# Mutational analysis of a nanobody designed against Gigasporaceae cofilin

Target, cofilin from Gigasporaceae: MYKYILYKFSDDKTHFIIDKAVETTASDENDGTNYKKSYEKFYAEITIKKVPYFAVYDFDYEKLGEGHRKKIIFISWIPANADILNKFLSAASKQILVTKLDVSFQIQGIEAKDIVFETVLDKVRKLK

Starting nanobody, numbered sequentially along its chain: QVQLVETGGGLVQAGGSLRLSCAASGNISGISRMGWFRQAPGKQRELVAAISSDGSTNYADSVKGRFTISRDNTKGSVYLQMNSLKPEDTAVYYCAAVKLGRGLSIYLYWGRGTQVTVSS

Modelled complex:
Amino acid sequence: MYKYILYKFSDDKTHFIIDKAVETTASDENDGTNYKKSYEKFYAEITIKKVPYFAVYDFDYEKLGEGHRKKIIFISWIPANADILNKFLSAASKQILVTKLDVSFQIQGIEAKDIVFETVLDKVRKLK
Amino acid sequence: QVQLVETGGGLVQAGGSLRLSCAASGNISGISRMGWFRQAPGKQRELVAAISSDGSTNYADSVKGRFTISRDNTKGSVYLQMNSLKPEDTAVYYCAAVKLGRGLSIYLYWGRGTQVTVSS
Repeated sequence: MYKYILYKFSDDKTHFIIDKAVETTASDENDGTNYKKSYEKFYAEITIKKVPYFAVYDFDYEKLGEGHRKKIIFISWIPANADILNKFLSAASKQILVTKLDVSFQIQGIEAKDIVFETVLDKVRKLK
Repeated sequence: QVQLVETGGGLVQAGGSLRLSCAASGNISGISRMGWFRQAPGKQRELVAAISSDGSTNYADSVKGRFTISRDNTKGSVYLQMNSLKPEDTAVYYCAAVKLGRGLSIYLYWGRGTQVTVSS
């Protein structure tokens, strides 16, 4: 059971590779106060990357009046200062991951504030 | 393999227009995005315009309002209409295509380029 998986381009940019896969821990799921803490570990890791990264993340949250919810989300990190070829390839190819992973909810980060926990939470809560 | 051939470059006066064409041939199924890059002497290659298979477009700030990219999905061709040309647009223009393969494979193809020269 994975909390998140990170993908990146291979060094020669001919395919996506798994950079890492992080297993779910008991603390990730058992305490509503830990949902943000767990996400912020991931957030700190991905937002320092200088090249495109792509993630599937098992997002835990509280829905008002309904309790704990889970949503599998796809996060593309395409930093504004990434080189132009990496950005061109990212736009052309991220859908291959989305389709392979069968994930319906996507969010893109160009700068760190685009994918802070509160932004993701707000977007996920607006889903039906 | 995909082969890309650019045509339509040449010499033109400032304020004039050119239309670049890029023909893709070979195994063209799975091309997800095509674009035009340019490289002036002593400068880095830069993106000019891109178009994805869904029709979405992207332009460099320096060409917005003057250049238009379009695509013929049935022929695998991409076009760049360049209006109100300036001497600063002088460069070799390269067609690029991204093809998505089986699994997680990505193929990037380049044309040989076509010279565009804008005289003052």

All structures and outcomes below were computed, and no affinity was measured.

## 1. R33D/D54G/I106F

R33D/D54G/I106F was predicted to bind more tightly than the starting nanobody and was carried forward. In CDR3, Phe106 retained isoleucine's backbone hydrogen bond to cofilin Thr14 and its contacts with Phe9, His15, Phe16 and Ser93, while also reaching Lys13 and Ile96. The larger ring may have filled this partly hydrophobic site better, although its contribution was not isolated. In CDR1, Asp33 still touched cofilin Phe88 and Ala92 but lost arginine's hydrogen bond to the Phe88 backbone. CDR2 position 54 had no persistent target contact.

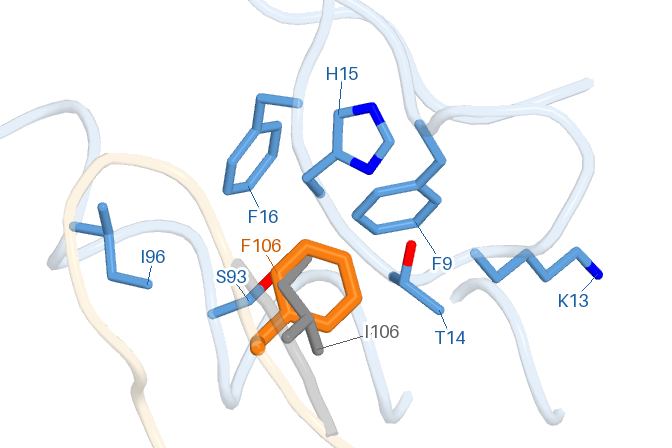
I106F near cofilin Phe9, Thr14, Phe16 and Ile96, with the old side chain gray, the new one orange and target residues blue. These views use one predicted model apiece and draw its polar contacts as dashes; the description keeps to bonds found in a majority of the models.

## 2. S32M/S105T/F106Y

S32M/S105T/F106Y ranked far lower than the best design so far, and its complex could not be modelled reliably. Methionine lacks the hydroxyl of Ser32, a residue that had hydrogen-bonded to the cofilin Ala92 backbone, while tyrosine added a hydroxyl at the closely surrounded position 106. Either could have mattered, as could branching at the peripheral position 105.

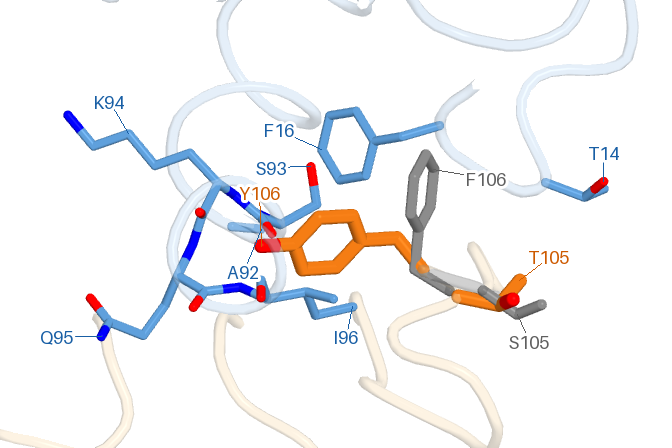
F106Y and S105T laid onto the earlier pose, near cofilin Thr14, Phe16, Ser93 and Ile96.

## 3. D33R/G54D/F106V

D33R/G54D/F106V was a much poorer predicted binder. Restoring Arg33 recovered the hydrogen bond to cofilin Phe88, and Asp54 remained off the interface. Val106 kept the backbone bond to cofilin Thr14 but lost Lys13, His15 and Ile96. Valine may have underfilled the site, though the reversions could also have contributed.

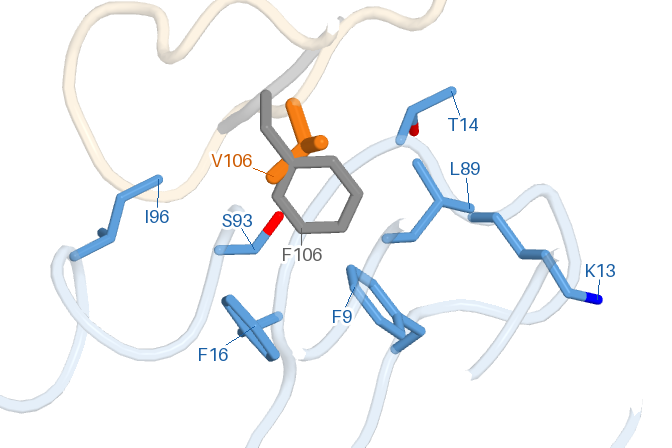
F106V near cofilin Phe9, Thr14, Phe16 and Ser93.

## 4. D33P

D33P was predicted to destabilize the complex severely. Pro33 still touched cofilin Phe88 and Ala92, but the neighbouring nanobody Ser32 lost its hydrogen bond to Ala92. Proline's constrained backbone probably altered how CDR1 met the target helix.

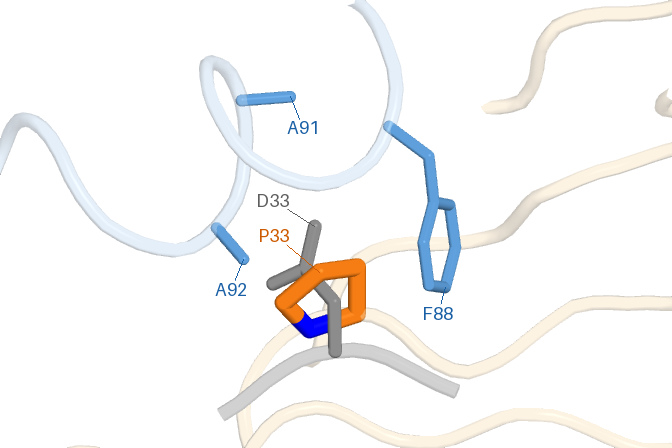
D33P beside cofilin Phe88, Ala91 and Ala92.

## 5. F106K/L108Y

F106K/L108Y ranked far lower and yielded no dependable binding geometry. Lysine put a charge where Phe106 had met cofilin's aromatic Phe9 and Phe16, and tyrosine added bulk where CDR3 Leu108 had touched cofilin Leu89. Either could have disturbed nonpolar packing.

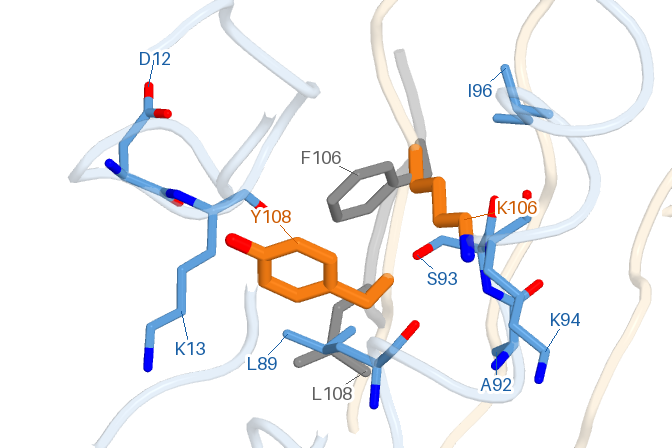
F106K and L108Y laid onto the earlier pose, near cofilin Lys13, Leu89 and Ser93.

## 6. G30N/R102G

G30N/R102G was a better predicted binder and became the best design so far. Neither position, in CDR1 and CDR3 respectively, contacted the target consistently before or after mutation. Nanobody Leu104 did pick up a contact with cofilin Leu97, suggesting an indirect effect on loop shape that could not be assigned to either mutation.

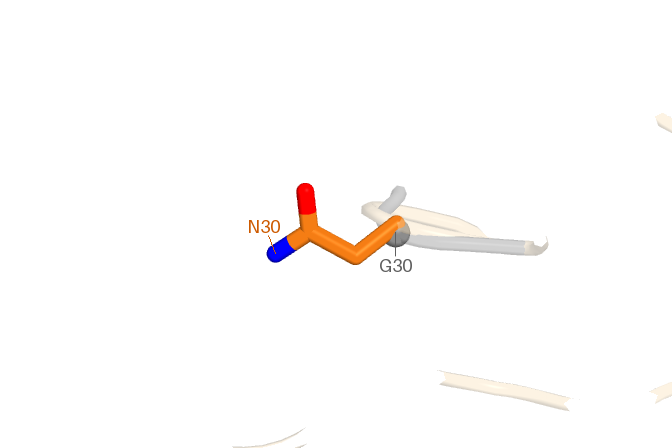
G30N, with no target residue close enough to be drawn.

## 7. L104S

L104S was predicted to bind far more weakly, with no reliable placement on the target. CDR3 Leu104 had rested against cofilin Phe16, Leu97 and Lys100 and formed a backbone hydrogen bond with Phe16. Small, polar serine probably could not replace that hydrophobic surface.

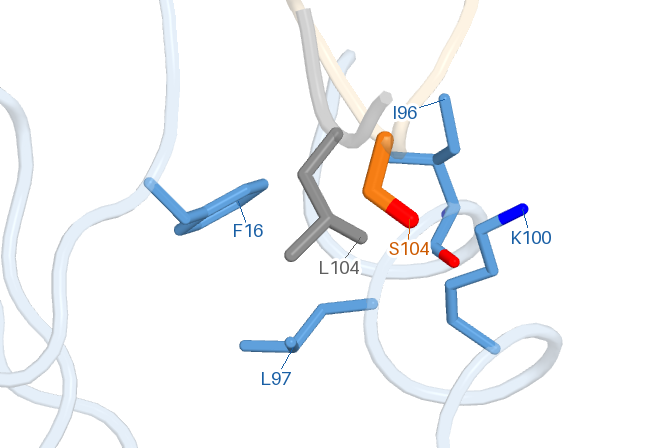
L104S laid onto the earlier pose, near cofilin Phe16, Leu97 and Lys100.

## 8. L104D

L104D also ranked far lower, leaving the binding mode uncertain. Aspartate could in principle pair with cofilin Lys100, but it would bring a charge against Phe16 and Leu97. The result suggested that this site needed nonpolar packing more than charge complementarity.

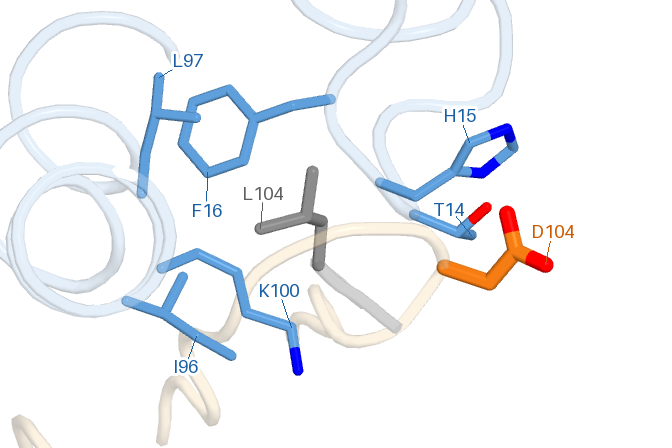
L104D laid onto the earlier pose, near cofilin Phe16, Leu97 and Lys100.

## 9. L104M

L104M left predicted binding essentially unchanged and was not adopted. Met104 preserved leucine's contacts and backbone hydrogen bond and additionally reached cofilin Tyr7. A flexible hydrophobic side chain of similar size thus appeared to be tolerated, although the added contact brought no clear benefit.

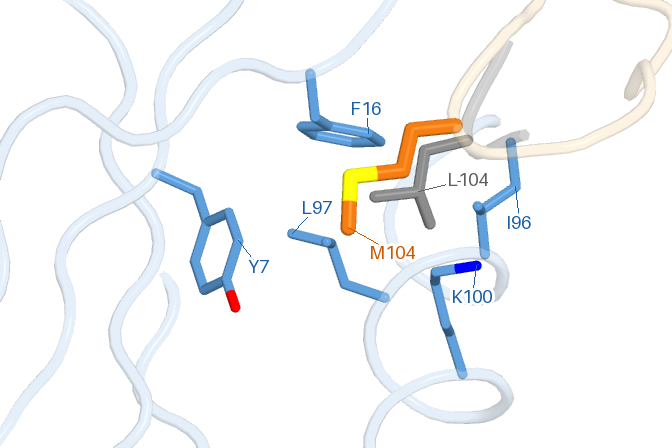
L104M near cofilin Tyr7, Phe16, Leu97 and Lys100.

## 10. D33T/L104I/F106D

D33T/L104I/F106D was a far poorer predicted binder whose position on cofilin could not be established. Aspartate replaced the ring that had lain against cofilin Phe9 and Phe16, a plausible cause. However, the variant also introduced β-branched side chains facing cofilin Phe88 (position 33) and Leu97 (position 104), and these effects were not separated.

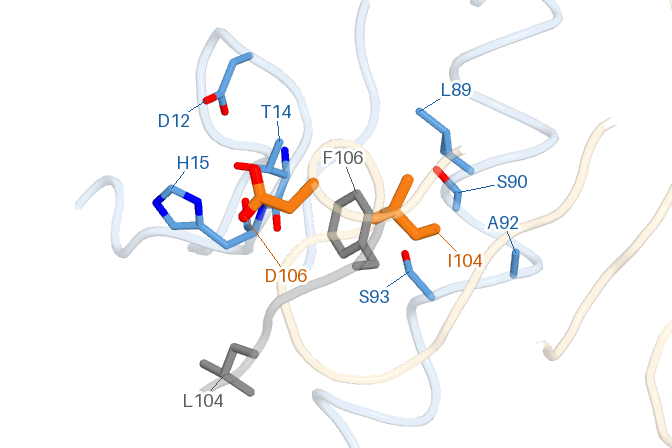
F106D and L104I laid onto the earlier pose, near cofilin Thr14, His15 and Ser93.

## 11. A50F

A50F was predicted to bind more weakly. In CDR2, Phe50 kept alanine's contact with cofilin Phe88 and added Ala91, but nanobody Leu104 lost Leu97 elsewhere in the interface. The extra bulk beside Phe88 may have shifted the nanobody enough to impair CDR3 packing.

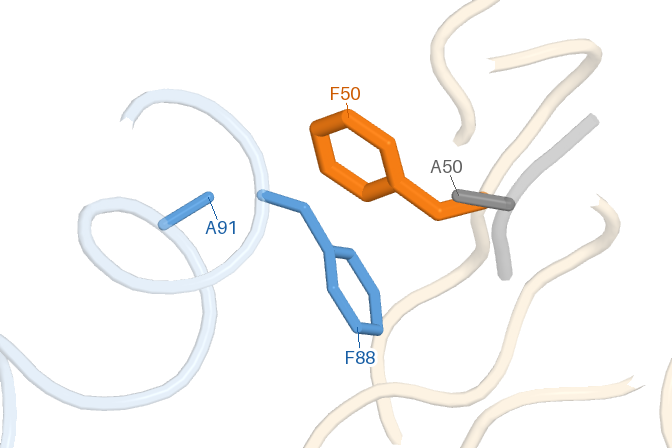
A50F beside cofilin Phe88 and Ala91.

## 12. L104P/F106N

L104P/F106N ranked much lower and adopted a different pose. Pro104 now touched cofilin Gln106, Asn106 only grazed cofilin Gln95, and the backbone bonds to Phe16 and Thr14 were gone. Proline lacks an amide hydrogen and asparagine offers little nonpolar surface, so both may have helped dislodge CDR3.

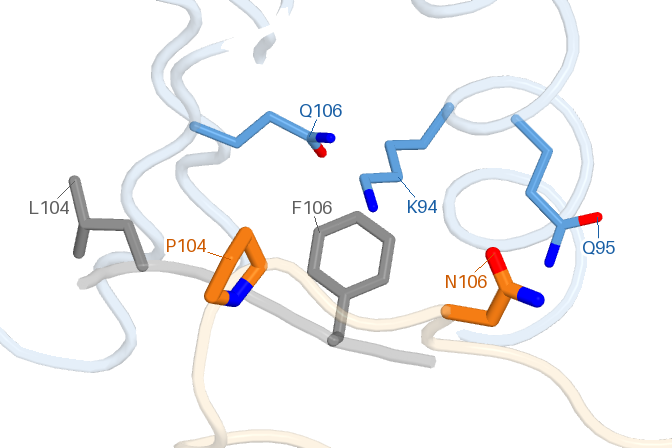
F106N and L104P, with the old binder laid onto the new pose, near cofilin Lys94, Gln95 and Gln106.

## 13. A50G/F106W

A50G/F106W was predicted to destabilize the complex greatly, and no trustworthy arrangement emerged. Glycine removed the methyl group that had faced cofilin Phe88, while tryptophan may have been too large for the space between Phe16 and Ser93. Neither explanation was tested alone.

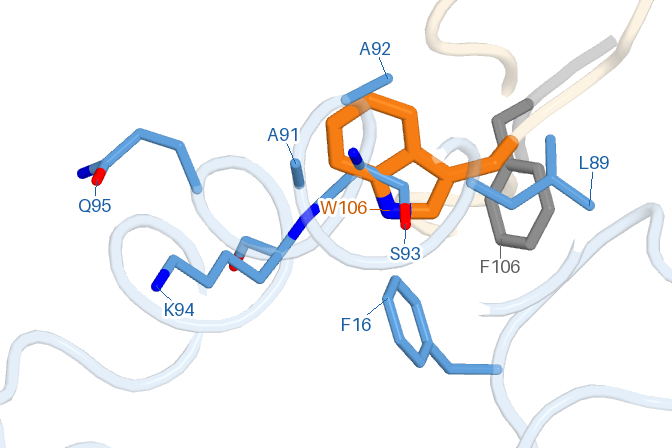
F106W laid onto the earlier pose, near cofilin Phe16, Leu89 and Ser93.

## 14. Y107R

Y107R was predicted to bind more tightly and was carried forward. Neither tyrosine nor arginine at this CDR3 position made a lasting target contact, but nanobody Leu100 gained cofilin Ser93 and Leu108 gained Phe88. The mutation may have helped the loop settle against the helix, though the contacts did not show how.

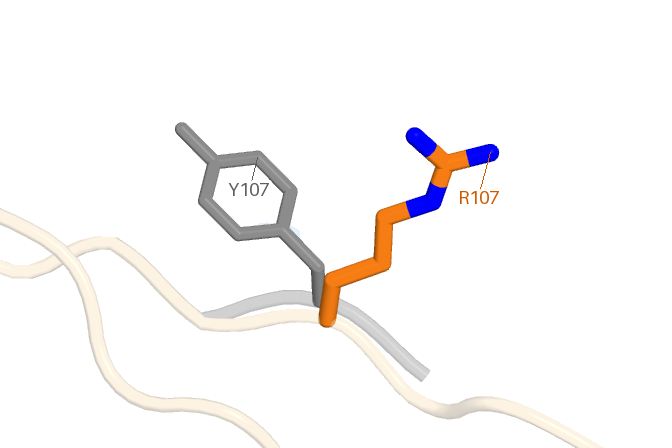
Y107R, with no target residue near enough to be drawn.

## 15. S32R/L104P/F106V

S32R/L104P/F106V ranked far lower and gave no credible model of the complex. It placed a long, charged side chain at the hydrogen bond to cofilin Ala92, constrained the backbone that had paired with Phe16, and shrank the side chain facing Phe9. Any of these could have contributed.

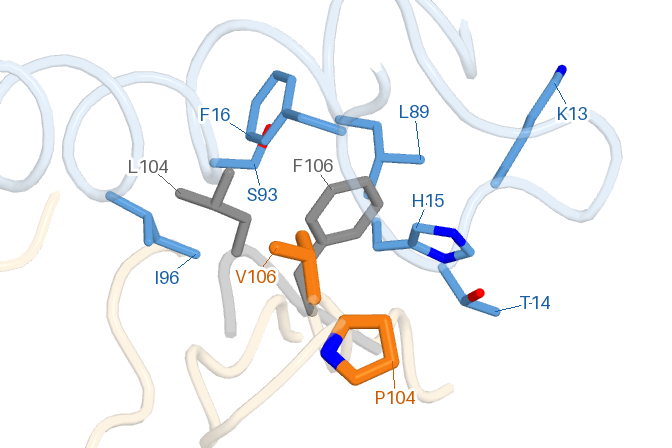
F106V and L104P laid onto the earlier pose, near cofilin Thr14, Phe16 and Ser93.

## 16. M34I/L100W

M34I/L100W was a poorer predicted binder. CDR1 position 34 only brushed cofilin Phe88 in either form. In CDR3, Trp100 kept Ile96, exchanged Ser93 for Gln95 and hydrogen-bonded to the cofilin Ala92 backbone. However, nanobody Ala96 and Leu108 lost Phe88, and Leu104 lost Leu97. The bulky indole may have displaced the loop, although M34I could have played a part.

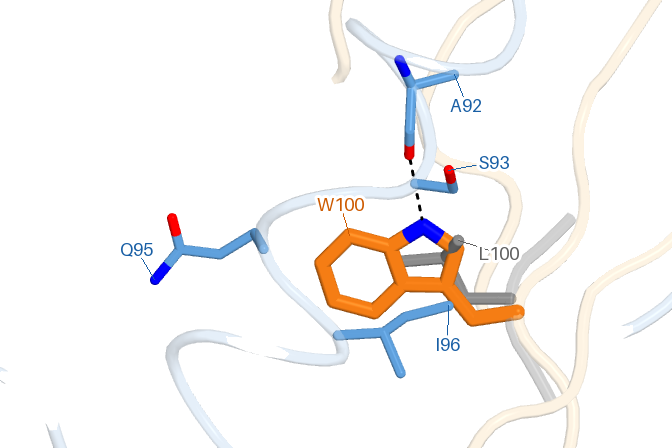
L100W near cofilin Ala92, Ser93, Gln95 and Ile96.

## Final design and requirements of the target

The best design overall was variant 14, carrying G30N/R33D/D54G/R102G/I106F/Y107R. It ranked far higher than the starting nanobody, and its interface was predicted with confidence.

Final sequence: QVQLVETGGGLVQAGGSLRLSCAASGNISNISDMGWFRQAPGKQRELVAAISSGGSTNYADSVKGRFTISRDNTKGSVYLQMNSLKPEDTAVYYCAAVKLGGGLSFRLYWGRGTQVTVSS

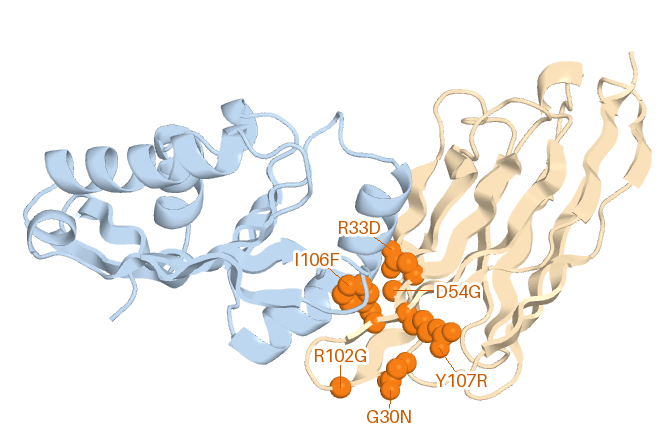
The final complex, with cofilin pale blue, the nanobody pale orange and side chains that differ from the start as orange spheres.

The predictions favored a largely hydrophobic interface along cofilin's helical surface from Ile84 to Lys100. Nanobody Phe37, Ala50, Ala96, Val98 and Leu108 surrounded cofilin Phe88, while CDR3 formed backbone hydrogen bonds with cofilin Thr14 and Phe16.

On the nanobody, position 104 called for leucine or methionine rather than serine or aspartate. Phenylalanine was favored at 106, although every substitution there was accompanied by other mutations. The preferred design also kept a small side chain at 50, leucine at 100 and the hydrogen-bonding Ser32, and gained from changes outside the contact surface, notably Arg107. The predictions argued against proline at 33, extra bulk at 50 and, less conclusively, proline at 104 or tryptophan at 100. New contacts were not enough when existing packing was lost.